Designing a helical minibinder against a SpoIIAA-like protein

The binding site on this SpoIIAA-like protein from Flavobacteriaceae posed a problem of mixed chemistry. Aliphatic and aromatic side chains lay among lysines, an arginine and small hydroxyl-bearing residues, on a surface built from helix, strand and loop. Covering nonpolar groups is generally favorable, but covering polar groups costs them their water, so a binder had to balance the two.

Target sequence: MSCKALNSYLEPQIIKHYNLKIGDFYFFENFVLIEYAENAHISLLVLKTIMRVSKIFFPNSKPFGLIINKIHSFSTVPSDAFKLENELPNLVATAVVTWDSALSINFDLENHFFKKINRRLFPDIKTAETWIQAEVNAAKI

Starting binder sequence: SWLEELEERAQNIKEMLDEAREKDLIPPEKVDRMRALLKGIRGDLAEFRENGATRQELEDTEIIIILLHGVLNDHAKDYKEEKERAN

Backbone model:
Amino acid sequence: MSCKALNSYLEPQIIKHYNLKIGDFYFFENFVLIEYAENAHISLLVLKTIMRVSKIFFPNSKPFGLIINKIHSFSTVPSDAFKLENELPNLVATAVVTWDSALSINFDLENHFFKKINRRLFPDIKTAETWIQAEVNAAKI
Amino acid sequence: SWLEELEERAQNIKEMLDEAREKDLIPPEKVDRMRALLKGIRGDLAEFRENGATRQELEDTEIIIILLHGVLNDHAKDYKEEKERAN
Repeated sequence: MSCKALNSYLEPQIIKHYNLKIGDFYFFENFVLIEYAENAHISLLVLKTIMRVSKIFFPNSKPFGLIINKIHSFSTVPSDAFKLENELPNLVATAVVTWDSALSINFDLENHFFKKINRRLFPDIKTAETWIQAEVNAAKI
Repeated sequence: SWLEELEERAQNIKEMLDEAREKDLIPPEKVDRMRALLKGIRGDLAEFRENGATRQELEDTEIIIILLHGVLNDHAKDYKEEKERAN
């Protein structure tokens, strides 16, 4: 059903992989891919951590993207995620991979109100990564 | 206690970062970024000691500490390999 990064064409491109209780974090040259664990509750503190660790891998001069691969159900407060993504000046795009059509309506509405955040929904990892790489490459000058 | 355990692990990471700077085991700019993250963690732990912490807050902080330790070890390994190739 779900396509994991480890079972995809991306597997040989993984630079670092951290398996944590809340999910798997995969660092690539130009983006971070996150697969949250089933029923994980993603608190503001966890989101702040993702931001802080991303600064270690992607200093402010290096544009990068974020892919959230929703292979499991998890919970977060959307305003927390948007706030923290805005605080990463070099995070240029966020892709969410899901086949849950109910999310697309809410996602479009949220994107309208948070126009400084470049976020899109995708049905699979390949289309998400293609868009992320294009956005990262466009941000490099 | 769990809080004391987390404080001890954070202190151990501080000592590892201090050694890494002293002995050039991790690139200095990455040490600085990890020190900034650790400062935030230790600030959170200090607030927990003063005001108490929920179970969730302690679990989240433990995850952060484990992740930072892993990142530290990876950067040290990568830097050592780079220096060996340069010789």

All structures and outcomes here were computed predictions, with no measured affinities behind them.

The binder faced the target with its second and third helices. Helix 2 lay against target Arg52, Val53, Ile56 and Pro59, while helix 3 ran from target Ser43 and Leu45 across Leu20 and Tyr18 to Lys16. Each variant made one substitution in the current lead, initially the starting design, and was compared with it. Only a substitution that improved the modelled interface was carried forward.

1. Leu37Met, in binder helix 2, left the modelled interface essentially unchanged. Leucine had rested against target Arg52 and Val53, whereas methionine kept only the Val53 contact. A flexible nonpolar chain of similar size appeared to be an adequate replacement, but it offered no advantage, and Leu37 stayed.

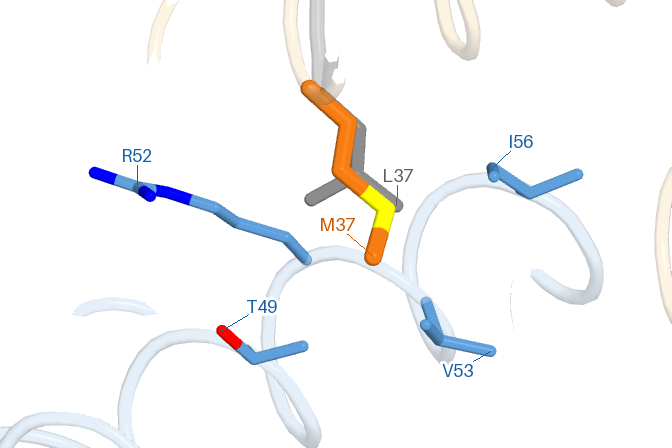
Leu37Met, with the old side chain in gray, the new one in orange, and target Thr49, Arg52, Val53 and Ile56 in blue. In every panel, a dashed line is a polar contact in that particular model; the text goes by what most predictions agree on, which may be fewer bonds.

2. With Ile64Glu, in helix 3, the modelled interface deteriorated. Isoleucine had packed against target Leu45 and Thr49, and the variant could not be placed reliably on the target. In this sequence context, the glutamate apparently failed to make up for the packing it replaced.

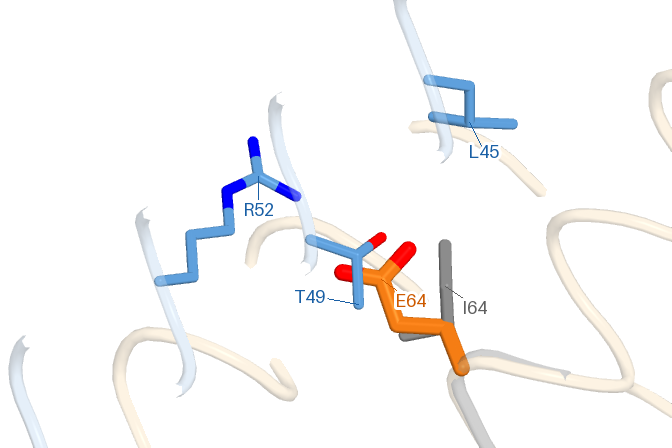
Ile64Glu laid onto the earlier design's pose, with target Leu45, Thr49 and Arg52.

3. Ile64Leu also made the modelled interface deteriorate. No dependable binding arrangement emerged to show whether leucine could reach target Leu45 and Thr49. Since the two isomers differ in branching, the result suggested that nonpolar character alone was not enough here.

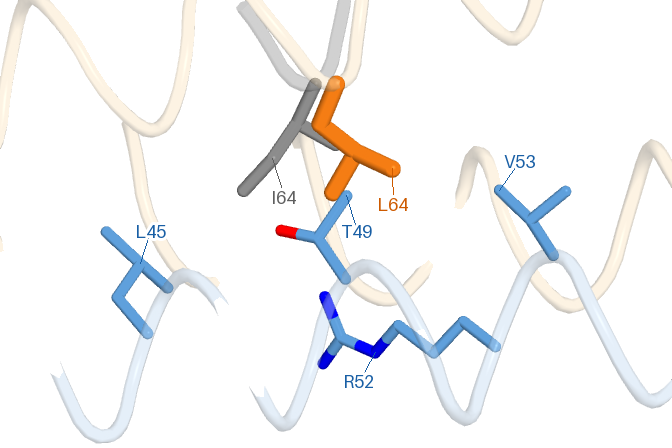
Ile64Leu beside target Leu45, Thr49, Arg52 and Val53.

4. The modelled interface deteriorated with Leu37Gln. A polar amide replaced the leucine that had lain on target Arg52 and Val53, and the binder's placement became uncertain. Methionine, of similar length, had been tolerated, so polarity next to the valine was the likelier difficulty.

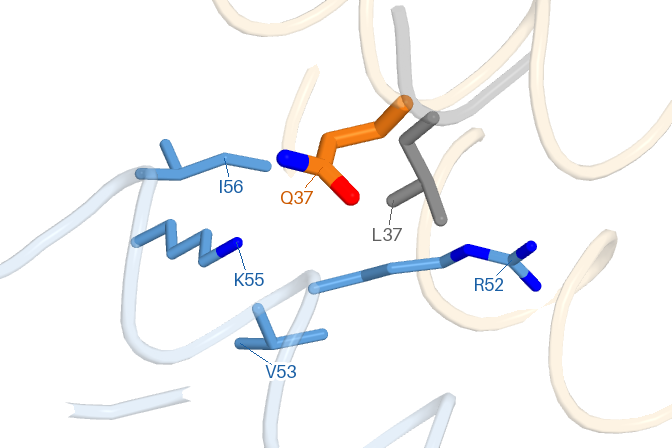
Leu37Gln with target Arg52, Val53, Lys55 and Ile56.

5. Ile41Glu, in helix 2, caused the modelled interface to deteriorate. Isoleucine had only grazed target Arg52, and the variant gave no trustworthy complex. So slight a contact hardly explained the loss; the charge may instead have disturbed packing between the binder's own helices.

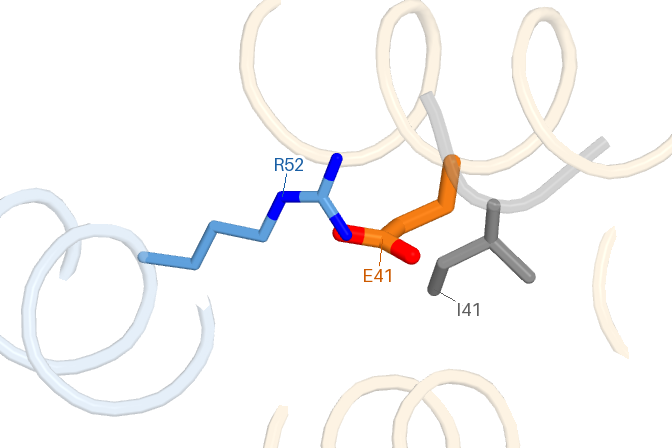
Ile41Glu near target Arg52.

6. Asn73Lys, in helix 3, improved the modelled interface, and this variant became the current lead. Neither side chain made a persistent contact with the target, so contacts did not explain the gain. Lysine favors helices more than asparagine does, and it may have steadied the helix bearing most of the binding residues.

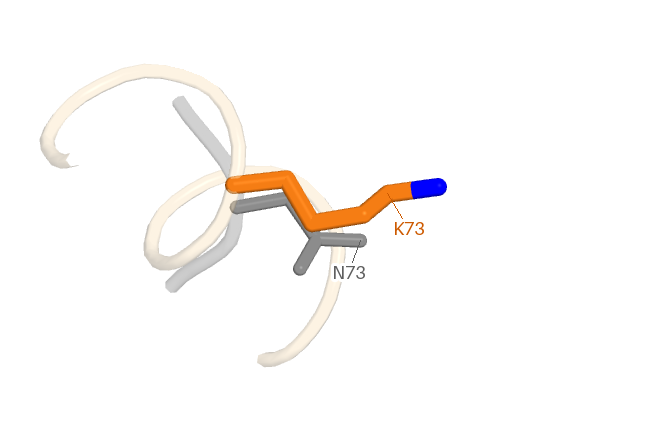
Asn73Lys, with no target residue close enough to be drawn.

7. After Asp44Gln, in helix 2, the modelled interface was about the same. Aspartate had brushed target Leu45, and glutamine settled more fully against it, plausibly through its extra methylene. The added packing brought no net benefit, and Asp44 was retained.

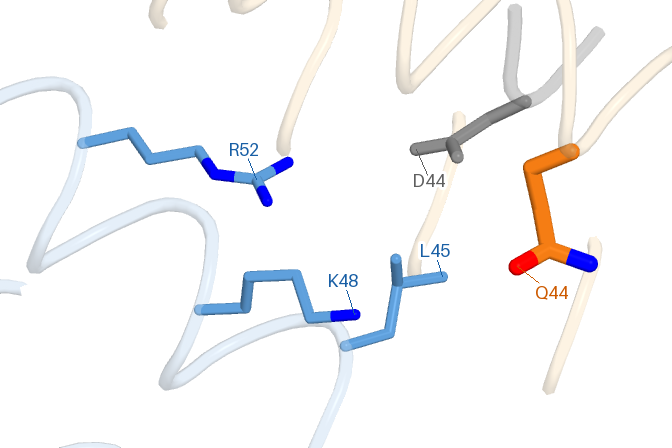
Asp44Gln with target Leu45, Lys48 and Arg52.

8. Asp78Glu, toward the end of helix 3, led the modelled interface to deteriorate. Aspartate had formed a salt bridge with target Lys16, while the glutamate variant had no reliably predicted position. With the charge conserved, the shorter reach of aspartate seemed to be what suited this pairing.

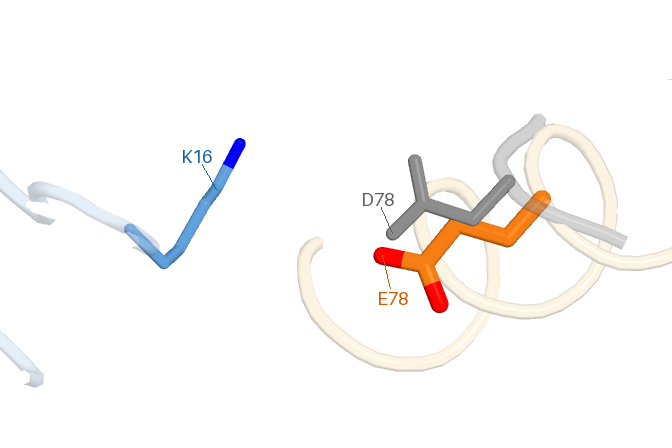
Asp78Glu beside target Lys16.

9. With Ile63Asp, in helix 3, the modelled interface improved, and the substitution joined Lys73 in the current lead. Isoleucine had packed against target Leu20 and Ile22. Aspartate lay against Leu20 and Lys21 and formed hydrogen bonds to the backbone of Lys21 and Ile22. Loops often expose backbone NH groups, which are good partners for a carboxylate. These bonds probably outweighed the loss of nonpolar contacts, including one elsewhere between binder His75 and target Phe57.

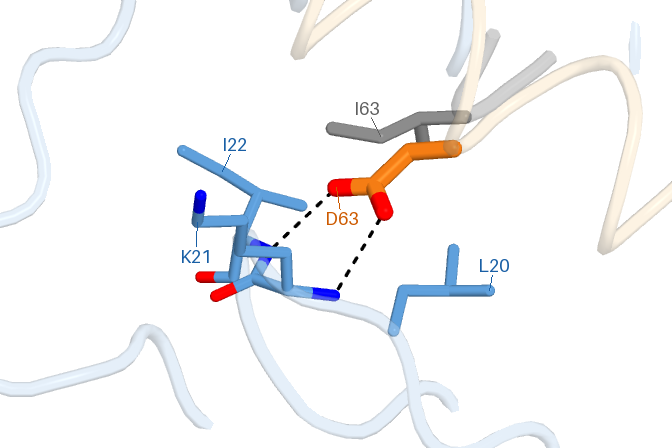
Ile63Asp with target Leu20, Lys21 and Ile22.

10. Asp63Phe made the modelled interface deteriorate sharply, leaving no credible arrangement of the complex. A phenyl ring could not replace the hydrogen bonds to the backbone of target Lys21 and Ile22, and its bulk may also have crowded that loop.

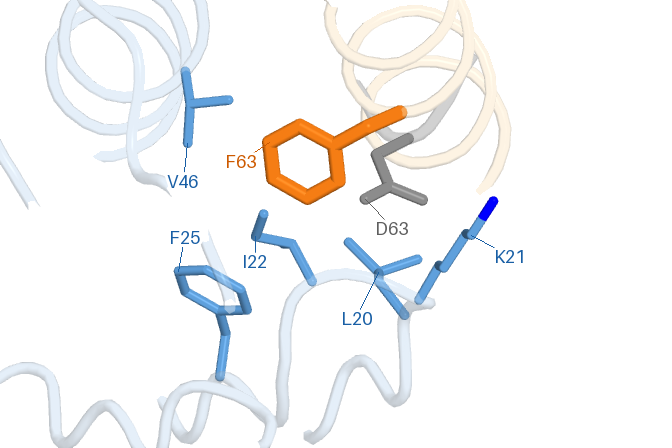
Asp63Phe among target Leu20, Lys21, Ile22, Phe25 and Val46.

11. The modelled interface held level with Glu57Asn, in helix 3. Both side chains only skimmed target Leu45. Elsewhere, binder His75 regained target Phe57, while binder Leu37 lost target Ile56 and binder Asp44 lost its salt bridge to target Arg52. These shifts may have offset one another, and Glu57 stayed.

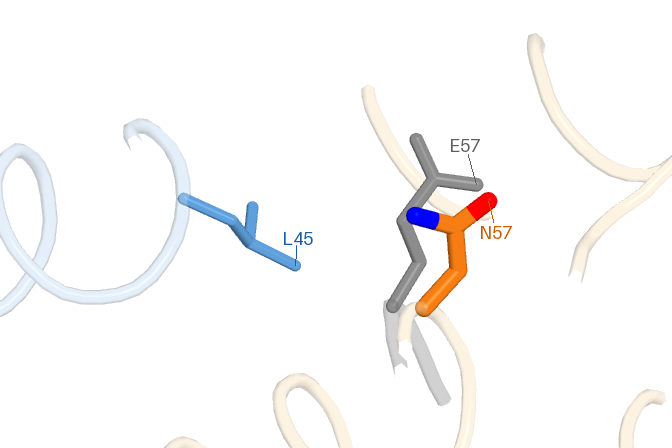
Glu57Asn near target Leu45.

12. When Asp60Glu was made in helix 3, the modelled interface deteriorated. Both acids formed a hydrogen bond to target Ser43 and lay against Leu45 and Val46, so the contacts left the difference unexplained. Fitting a longer, more flexible chain to the same partners may have carried a cost.

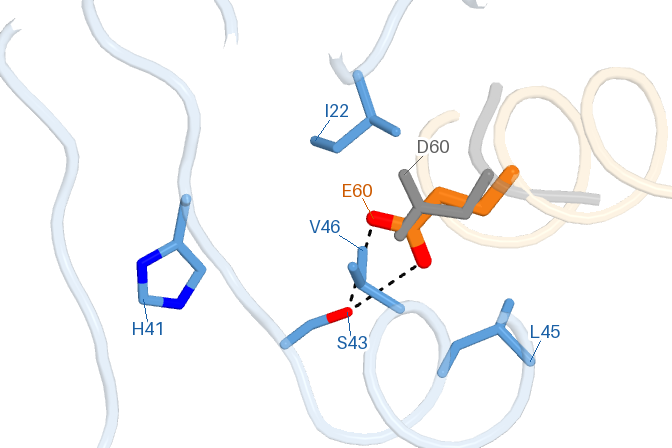
Asp60Glu with target Ile22, His41, Ser43, Leu45 and Val46.

13. Thr61Lys, one residue along, caused the modelled interface to deteriorate. Lysine leaned on target Leu45, which threonine had scarcely reached, but binder Asp60 lost its own contact there. Binder Leu37 and Asp44 also parted from target Ile56 and Arg52, respectively, while binder His75 gained target Phe57. Those last shifts had done no net harm with Glu57Asn, which pointed to the disturbance of Asp60, or to the added positive charge near a basic surface.

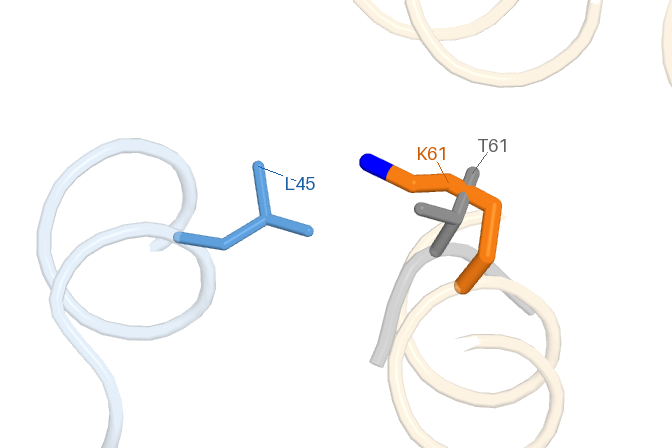
Thr61Lys beside target Leu45.

14. With Ile64Tyr, the modelled interface deteriorated. In the current lead, isoleucine packed against target Thr49; tyrosine kept that contact and extended to Arg52. However, binder Arg33 lost both its packing and its backbone hydrogen bond with target Ile56. The large ring may have shifted helix 2 on the target.

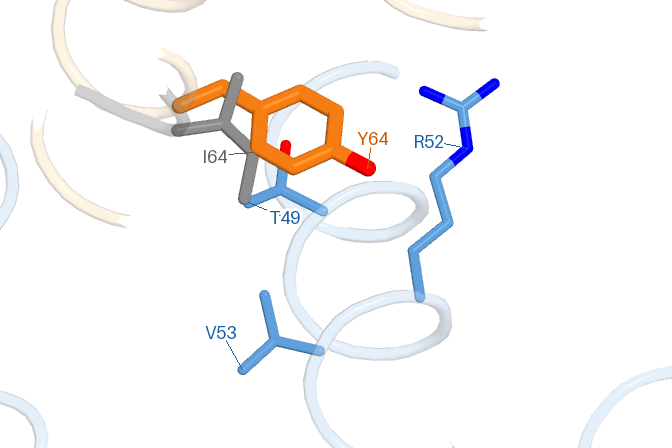
Ile64Tyr with target Thr49, Arg52 and Val53.

15. Ile41Val made no appreciable difference to the modelled interface and was not kept. Valine, like isoleucine, made only glancing contact with target Arg52. Binder Leu37 gained target Val53, while binder Arg33 lost its hydrogen bond to the backbone of target Ile56. Set beside Ile41Glu, this suggested that staying nonpolar mattered more than exact size.

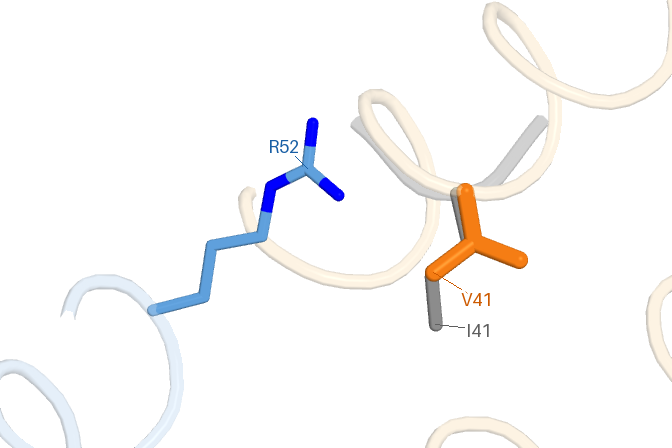
Ile41Val near target Arg52.

16. The modelled interface deteriorated with Asp63Glu. Glutamate kept the packing and backbone hydrogen bond at target Lys21, but gave up the bond to Ile22 and the contact with Leu20. The extra methylene probably carried the carboxylate beyond the spot where it could engage both backbone groups.

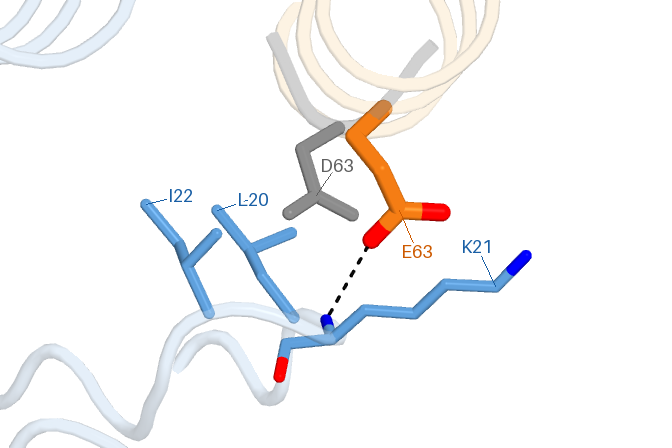
Asp63Glu with target Leu20, Lys21 and Ile22.

17. Ile64Glu, now made alongside Asp63 and Lys73, improved the modelled interface greatly, and the variant became the current lead. Glutamate preserved the packing on target Thr49, added a hydrogen bond to it and formed a salt bridge with Arg52. Binder Leu37 and Phe48 also gained contacts with target Val53 and Leu45, respectively. The same substitution had been unfavorable in the starting design, so its effect depended on context. Asp63 may have held helix 3 where the glutamate could meet its partners, although no variant separated that role from a contribution by Lys73.

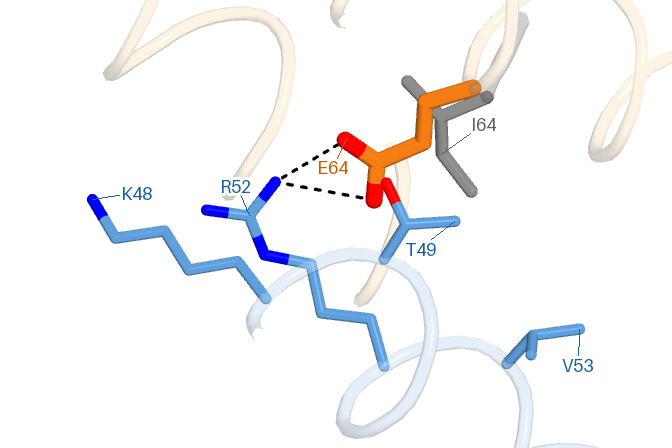
Ile64Glu with target Lys48, Thr49, Arg52 and Val53.

18. After His75Arg, in helix 3, the modelled interface deteriorated severely. Histidine had lightly touched target Ile56, whereas arginine formed a hydrogen bond to its backbone, and binder Asp74 gained a salt bridge with target Lys16. Yet binder Phe48, Val71 and Asp74 lost their packing against target Leu45, Ile56 and Tyr18, respectively. The new polar contacts seemed to come at the expense of fit across the site.

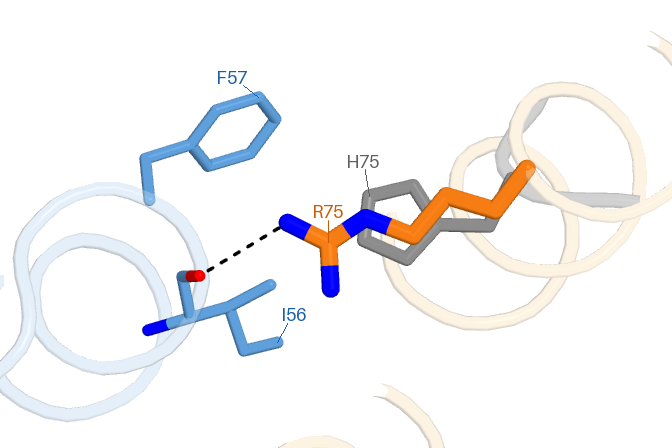
His75Arg beside target Ile56 and Phe57.

19. Asp63Phe, this time with Glu64 present, again made the modelled interface deteriorate steeply. The carboxylate that had bonded to the backbone of target Lys21 and Ile22 was gone, and the binder could not be positioned with confidence. Glu64 apparently could not compensate.

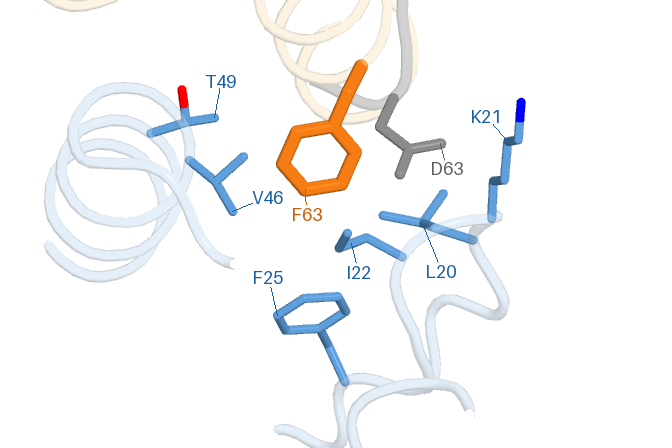
Asp63Phe among target Leu20, Lys21, Ile22, Phe25, Val46 and Thr49.

The best design overall was variant 17, which combined Ile63Asp, Ile64Glu and Asn73Lys. Its interface was predicted with confidence and was greatly improved over that of the starting design.

Final binder sequence: SWLEELEERAQNIKEMLDEAREKDLIPPEKVDRMRALLKGIRGDLAEFRENGATRQELEDTEDEIILLHGVLKDHAKDYKEEKERAN

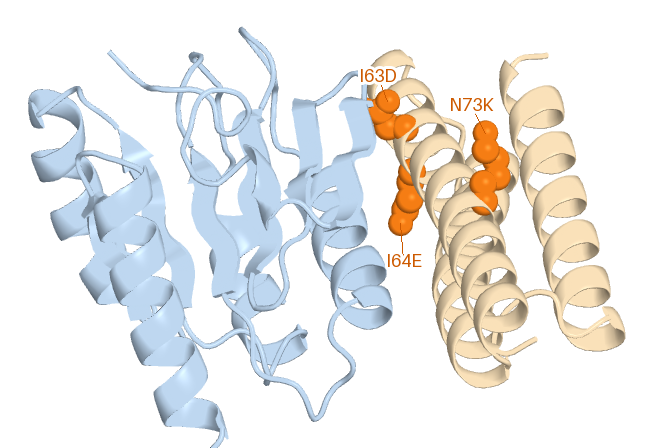
The whole final complex, with the target in pale blue, the binder in pale orange, and the side chains from Ile63Asp, Ile64Glu and Asn73Lys as orange spheres.

Against this target, the predictions favored precisely placed acids along binder helix 3. Aspartate was preferred over glutamate at position 63, facing the backbone of target Lys21 and Ile22, at position 60, facing Ser43, and at position 78, facing Lys16. Glutamate at position 64 suited target Thr49 and Arg52, but only in the binder that already carried Asp63 and Lys73. Further polar links, whose importance went untested, joined binder Glu59, Asp74 and Arg33 to target Lys21, Tyr18 and the Ile56 backbone, respectively.

The favored design also covered the nonpolar patch of target Tyr18, Leu20, Val53, Ile56 and Phe57 with binder Leu37, Ile66, Leu67 and Val71. Of these, only position 37 was varied, and it accepted leucine or methionine; nearby position 41 accepted isoleucine or valine. The predictions disfavored polar replacements at those two positions, aromatic rings at 63 or 64, leucine at 64, and long basic side chains at 61 or 75, where a new local contact came with losses elsewhere.